The starting design was a 69-residue helical minibinder set against a PvuRts1 I-like SET and RING associated domain-containing protein from an unclassified Spiroplasma.

Target sequence: MSNSIKEIKDKKEISVDDNVQYRVIADIVSALFSDENGISKLTGTYKIDSEYKIWFVNLSNKQKKEKDIKSGYSIYLEENDDNIYHYNTTQNIKKTTDKYIEENIKLVVFVNYQDKLHEPGYHFFGIYKFNEILDNKIVIYKRESKTYKLN

Starting binder: QKVPTKEELEYYARYDRNRLFDFVRNLKEAEDAQATKDLIEEQYGDDDDDNEHYYQLIAMLDDKIEELQ

The binder sat mainly on its second and fourth helices. Helix 2 lay against the target's Arg23, Gln114 and Pro120, while helix 4 reached the target's Trp55, Asn58 and Tyr73. Side chains from both, and from helix 3, gathered around the target's Leu42 loop. All structures and binding outcomes here were computed by prediction, not measured. Each candidate mutated the reference, the best binder up to that point, and was compared with it.

The first candidate was Tyr15Glu + Tyr44Phe. Tyr15, in helix 1, grazed the target's Val24, and Tyr44, in helix 3, rested against the target's Leu42. The pair was predicted to stabilize the complex and became the reference. Both contacts persisted, and the binder's Ala59 gained one with the target's Ser71. Phenylalanine may suit a nonpolar neighbour better, but neither mutation was tested alone.

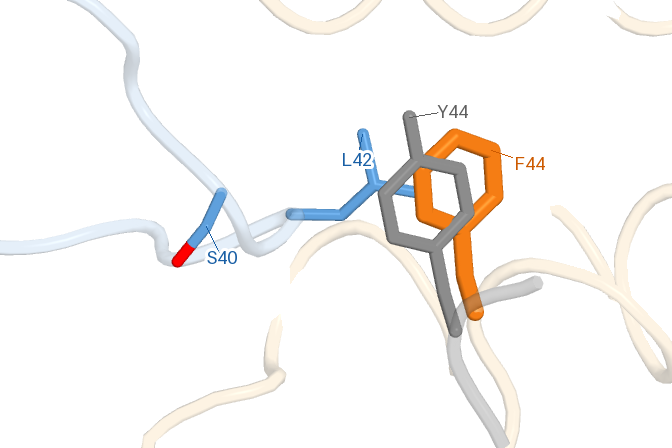
Tyr44Phe beside the target's Ser40 and Leu42, with the old side chain gray, the new one orange and target residues blue. Only one of the repeated predictions is pictured each time, with dashes for its possible hydrogen bonds; a bond that most other predictions lack is treated as absent in the text.

Phe21Gln + Glu52His altered both main helices. Phe21 lay against the target's Asn58 and Gln114, and Glu52 hydrogen-bonded to the target's Trp55, Tyr73 and His86. The candidate scored far below the reference and could not be placed reliably. Losing either the ring's surface or the carboxylate's bonds could have been responsible.

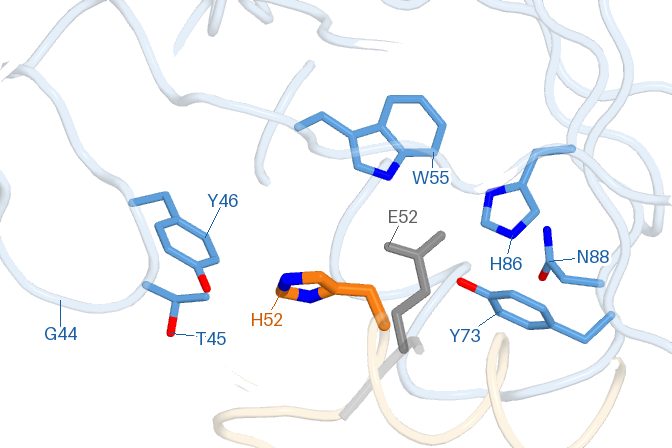
Glu52His among the target's Trp55, Tyr73 and His86.

Arg25Val + Glu52Phe replaced the same glutamate, along with a helix 2 arginine that leaned on the target's Gln114. A large loss of affinity was predicted, and the binding mode was uncertain. Phenylalanine cannot make glutamate's side-chain hydrogen bonds and may have been too bulky.

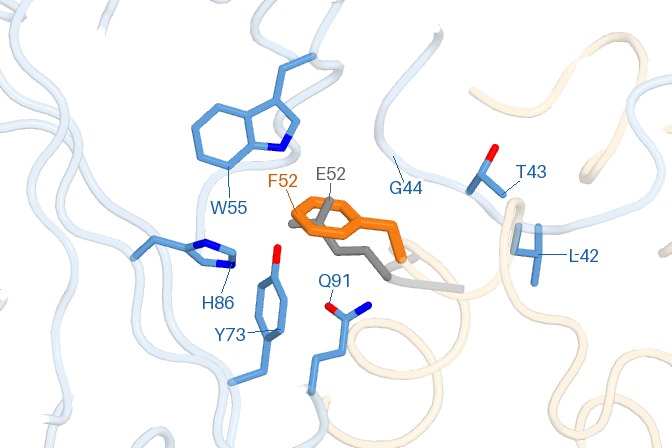
Glu52Phe, laid onto the earlier pose, near the target's Trp55, Tyr73 and His86.

Asp48Gln + Asp50Ser removed two charges from the loop before helix 4. Asp48 formed a salt bridge with the target's Lys41, while Asp50 only brushed the target. This candidate scored below the reference. Gln48 met the target's Gln91, Ser50 made no lasting contact, and the binder shifted, pulling its Arg17 off the target's Leu42 loop. The salt bridge may have helped hold the pose.

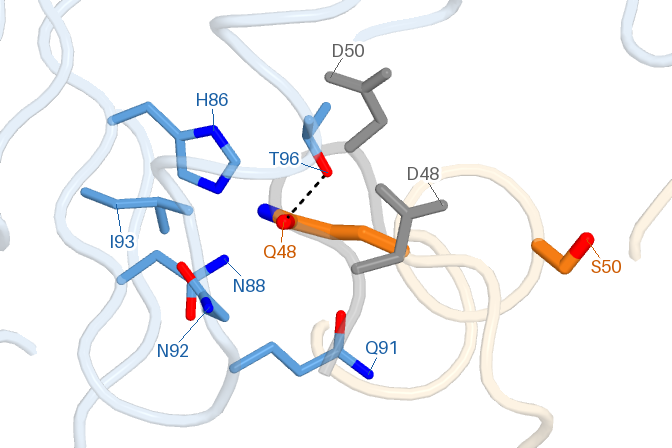
Asp48Gln + Asp50Ser near the target's Gln91 and Asn92, with the old binder laid onto the new pose.

Phe21Tyr + Tyr55Met added a hydroxyl to the ring beside the target's Asn58 and Gln114, and replaced a helix 4 ring lying against the target's Thr90 and Gln91. The pair was predicted to destabilize the complex severely. With no trustworthy pose, contacts could not explain why.

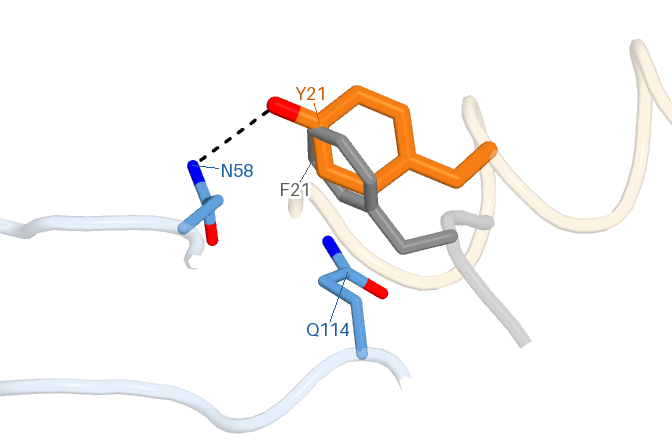
Phe21Tyr beside the target's Asn58 and Gln114.

Asn18Pro + Arg25Asn both fell in helix 2. Asn18 hydrogen-bonded to the backbone of the target's Arg23 and touched its Gly121, while Arg25 leaned on the target's Gln114. The mutations were expected to enhance affinity, and this candidate became the reference. Pro18 nestled among the target's Arg23, Asn112, Pro120, Gly121 and Tyr122, and Asn25 hydrogen-bonded to Gln114. Proline is well tolerated in a helix's first turn, and its compact ring probably fitted this patch.

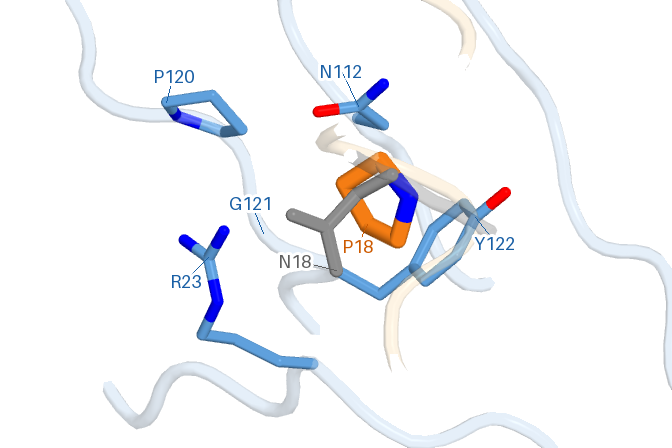
Asn18Pro among the target's Arg23, Asn112, Pro120, Gly121 and Tyr122.

Arg17Ile + Glu52Phe exchanged two charged residues for hydrophobic ones. Arg17 lay along the target's Ile25 and Leu42 and hydrogen-bonded to its Tyr46 and the backbone of Lys41 and Thr43. Glu52 bonded to the target's Trp55 and Tyr73. Predicted affinity fell sharply. Ile17 kept only the Ile25 contact, and Phe52 pressed against the target's Thr45, Trp55, His86 and Gln91. The new nonpolar contact apparently could not replace the lost hydrogen bonds.

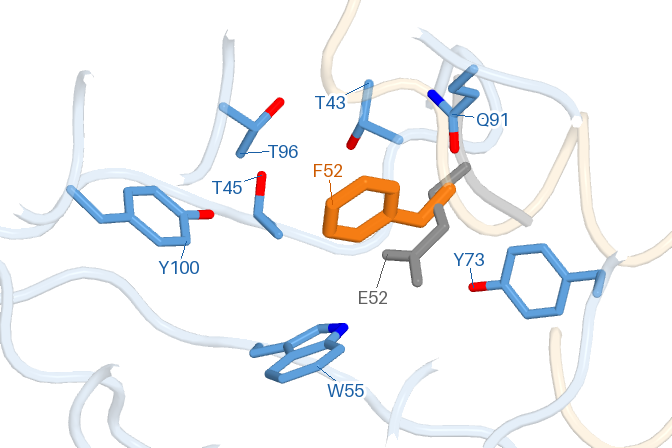
Glu52Phe near the target's Thr45, Trp55 and Gln91.

Phe21Leu + Asp49Lys changed the ring against the target's Asn58 and Gln114 and reversed a loop charge paired with the target's Lys95. The candidate scored far below the reference. Leu21 kept both neighbours, but Lys49 lost steady contact, and the binder's Arg17 left the target's Leu42 loop as the pose moved. Repulsion from Lys95 may have contributed.

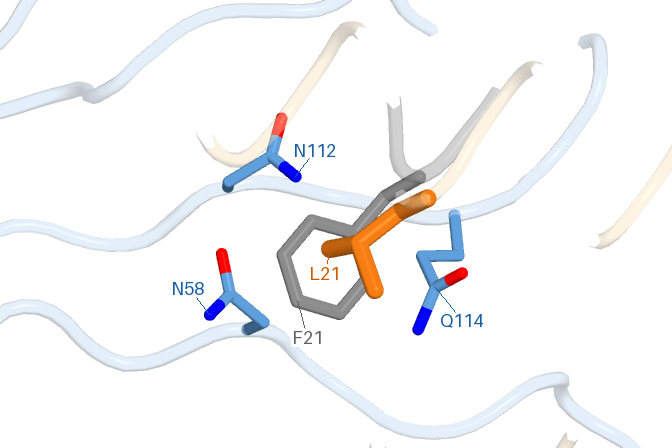
Phe21Leu beside the target's Asn58 and Gln114.

Glu52Asn + Tyr55His replaced the glutamate bonded to the target's Trp55 and Tyr73 and the ring against its Thr90 and Gln91. Predicted affinity was essentially unchanged, so the reference stayed. His55 kept the ring's contacts, Asn52 bonded to the backbone of the target's Gly44, and the binder's Asp50 gained a salt bridge with the target's Lys53. Glutamate was therefore not indispensable, perhaps because other polar contacts compensated.

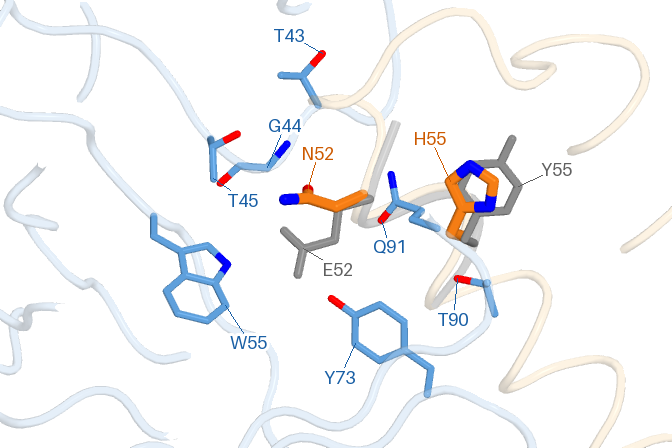
Glu52Asn + Tyr55His near the target's Gly44, Trp55, Thr90 and Gln91.

Phe21Tyr + Phe44Ile altered the rings touching the target's Asn58 and Gln114 and its Leu42, respectively. The pair was expected to reduce affinity. Tyr21 added a hydrogen bond to Asn58, but Ile44 made no steady contact, and the binder shifted, detaching its Arg17 from the Leu42 loop. Isoleucine may have lacked the ring's reach.

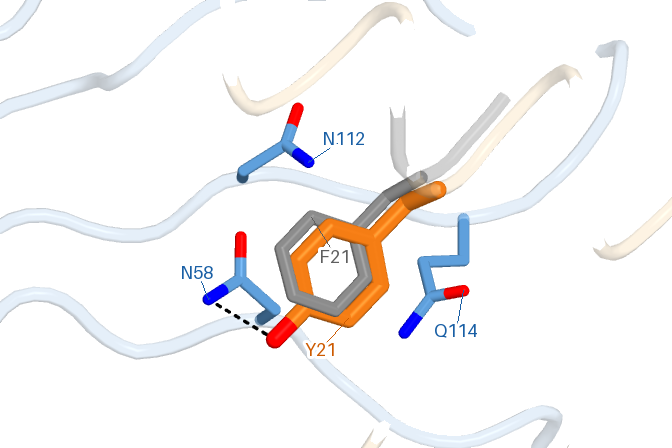
Phe21Tyr near the target's Asn58, Asn112 and Gln114.

Asp16Gly + Arg17Gly removed a salt bridge to the target's Arg23 and the arginine spanning its Ile25 and Leu42 loop. This candidate scored below the reference. Gly16 only skimmed the target and Gly17 held no contact. Lost side-chain interactions and added flexibility were both plausible costs.

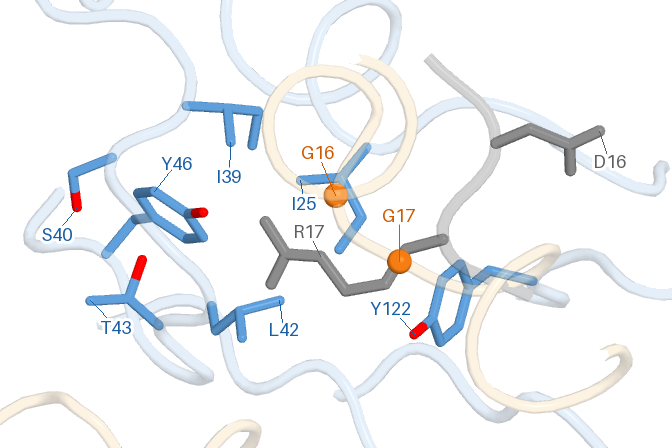
Asp16Gly + Arg17Gly near the target's Ile25, Leu42, Thr43 and Tyr46.

Glu15Val + Ala59Leu changed a residue at the fringe of the target's Arg23 and Val24 and enlarged a helix 4 alanine touching its Ser71. Strong destabilization of the complex was predicted. Val15 made a backbone hydrogen bond with the target's Ile25 and Leu59 reached its Tyr73, but the pose moved and the binder's Arg17 lost the Leu42 loop. The larger residue at 59 may have pushed the binder aside.

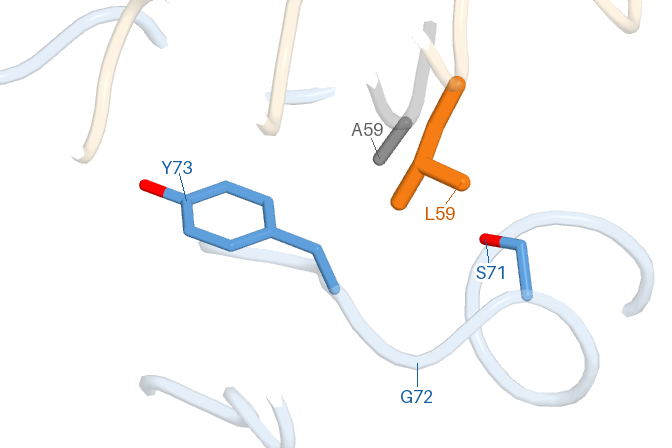
Ala59Leu beside the target's Ser71, Gly72 and Tyr73.

Pro18Thr + Ala59Ile put branched side chains in place of the proline beside the target's Pro120 and the alanine against its Ser71. It scored far below the reference, with no dependable placement. Crowding at 59 or a poorer fit at 18 could account for this.

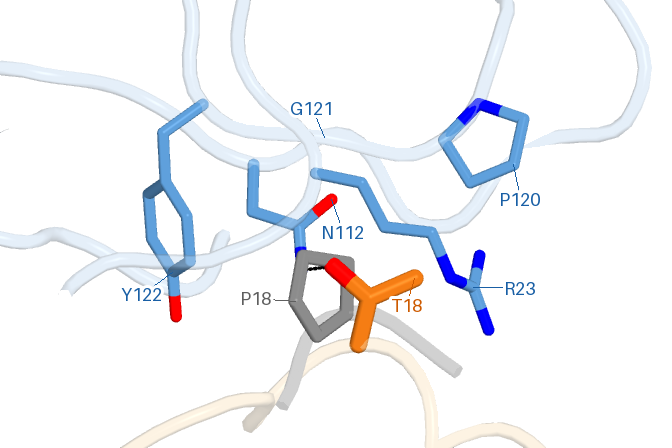
Pro18Thr among the target's Arg23, Pro120 and Tyr122.

Arg17Gln + Pro18Gln replaced the neighbours that engaged the target's Leu42 loop and Pro120 patch. Affinity was expected to drop steeply. Gln17 touched Leu42 without arginine's hydrogen bonds, and Gln18 bonded to the target's Asn112 but covered less of the patch. The binder's Asp22 and Asn25 also lost contacts, suggesting that helix 2 had loosened.

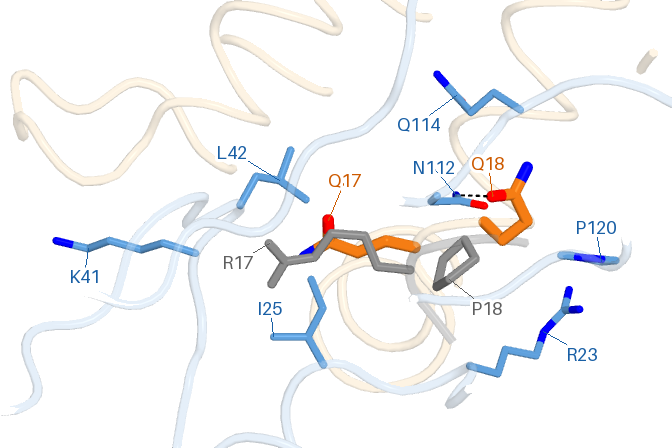
Arg17Gln + Pro18Gln near the target's Leu42, Asn112 and Pro120.

His53Met + Glu67Ser both lay in helix 4. His53 sat against the target's Leu42, Gly44 and Phe56, hydrogen-bonding to Asn58 and the backbone of Leu42 and Phe56. Glu67 paired with the target's Lys64. The mutations were predicted to destabilize the complex greatly. Neither new residue held a contact, and the binder shifted. Methionine's inability to reproduce the imidazole's hydrogen bonds was the likelier cause.

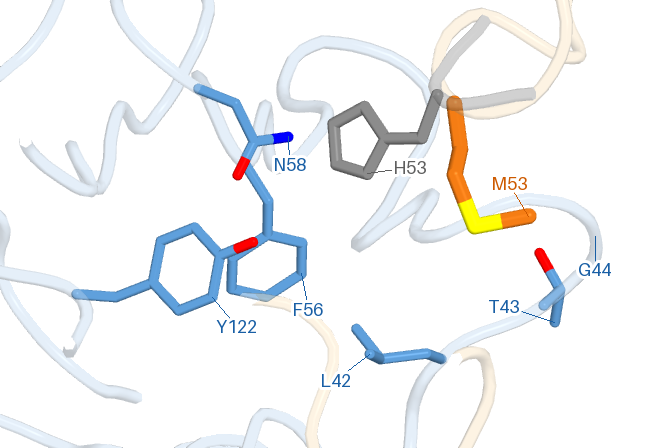
His53Met among the target's Leu42, Gly44, Phe56 and Asn58.

Asn25Ala + Asp49Asn changed the residues bonded to the target's Gln114 and Lys95. The candidate scored about level with the reference and was not adopted. Both interactions disappeared, though Asn49 kept a backbone hydrogen bond with the target's Gln91. Neither seemed essential, which pointed to Pro18 rather than the Asn25 hydrogen bond as the source of the earlier gain.

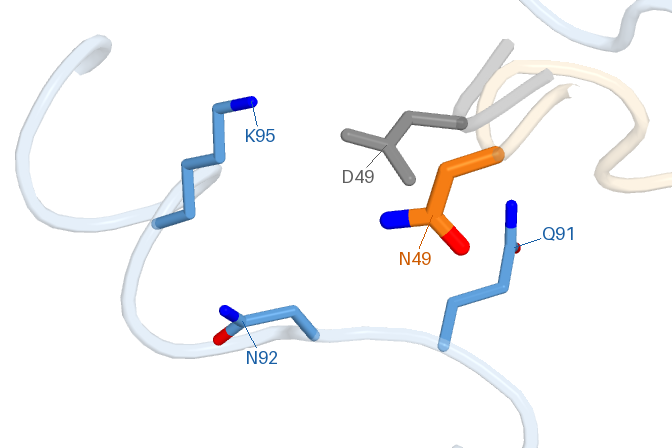
Asp49Asn near the target's Gln91 and Lys95.

Pro18Asn + Phe44Tyr restored two starting residues at the target's Pro120 patch and Leu42. The reversal was expected to reduce affinity. Asn18 bonded to the Pro120 backbone but lacked proline's contacts with the target's Arg23 and Asn112, while Tyr44 touched the target's Lys41 and Leu42. This agreed with the earlier gains without separating the two positions.

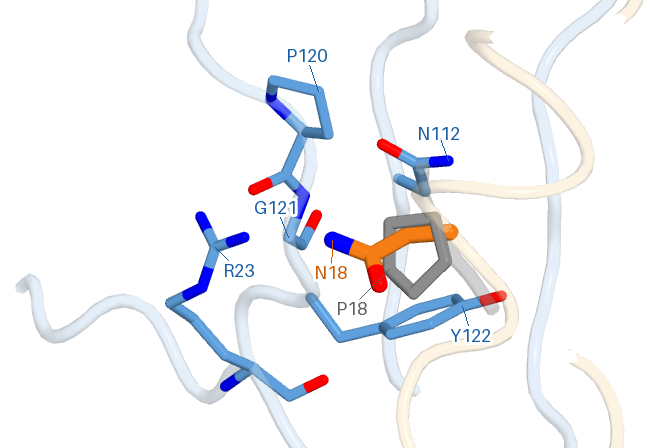
Pro18Asn beside the target's Pro120, Gly121 and Tyr122.

Gln56Leu + Glu67Asp changed a helix 4 glutamine that bonded to the backbone of the target's Asn58 and touched its Tyr73, and shortened the acid paired with its Lys64. It scored far below the reference. Leu56 touched the target's Asn58, Ser60 and Tyr73 without that bond, and Asp67 switched to the target's Lys67. Leaving a backbone group unpartnered may have been costly.

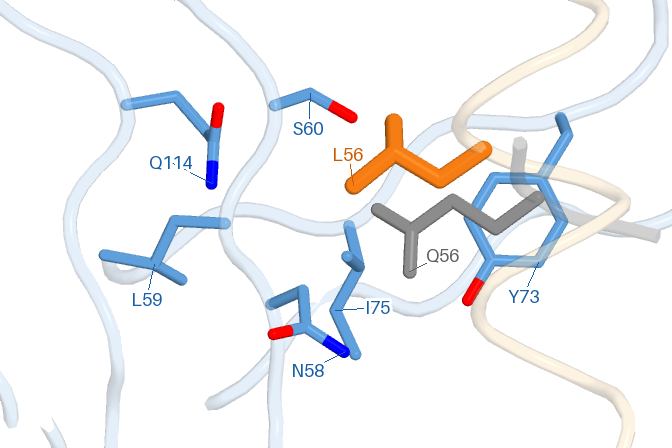
Gln56Leu near the target's Asn58, Ser60 and Tyr73.

The best design overall carried Tyr15Glu + Asn18Pro + Arg25Asn + Tyr44Phe. It scored far above the start, and its interface was predicted with confidence.

Final binder: QKVPTKEELEYYAREDRPRLFDFVNNLKEAEDAQATKDLIEEQFGDDDDDNEHYYQLIAMLDDKIEELQ

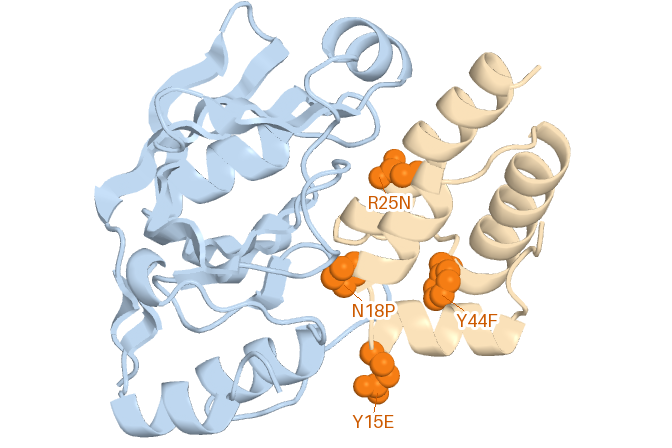
The final complex, with the target pale blue, the binder pale orange and side chains that differ from the start as orange spheres.

Because mutations came in pairs, the preferences at single positions remained inferences. The predictions favored a binder that surrounded the target's Leu42 loop with Arg17, His53 and a ring at 44, preferably phenylalanine. Arginine and histidine supplied both close contact and hydrogen bonds to the target's backbone, and Arg17 lost its hold on that loop whenever the pose shifted. Helix 2 did best with proline at 18 against the target's Pro120 patch and phenylalanine at 21 against its Asn58 and Gln114. Helix 4 did best with glutamate or asparagine at 52, a ring at 55, glutamine at 56 and a small residue at 59.

Binder positions 25 and 49 appeared more forgiving, accepting alanine and asparagine respectively. The predictions disfavored rings at 52, bulk at 59, a positive charge facing the target's Lys95, removal of the acids near its Lys41 and Lys64, and hydrophobic replacements for side chains that hydrogen-bonded to its backbone.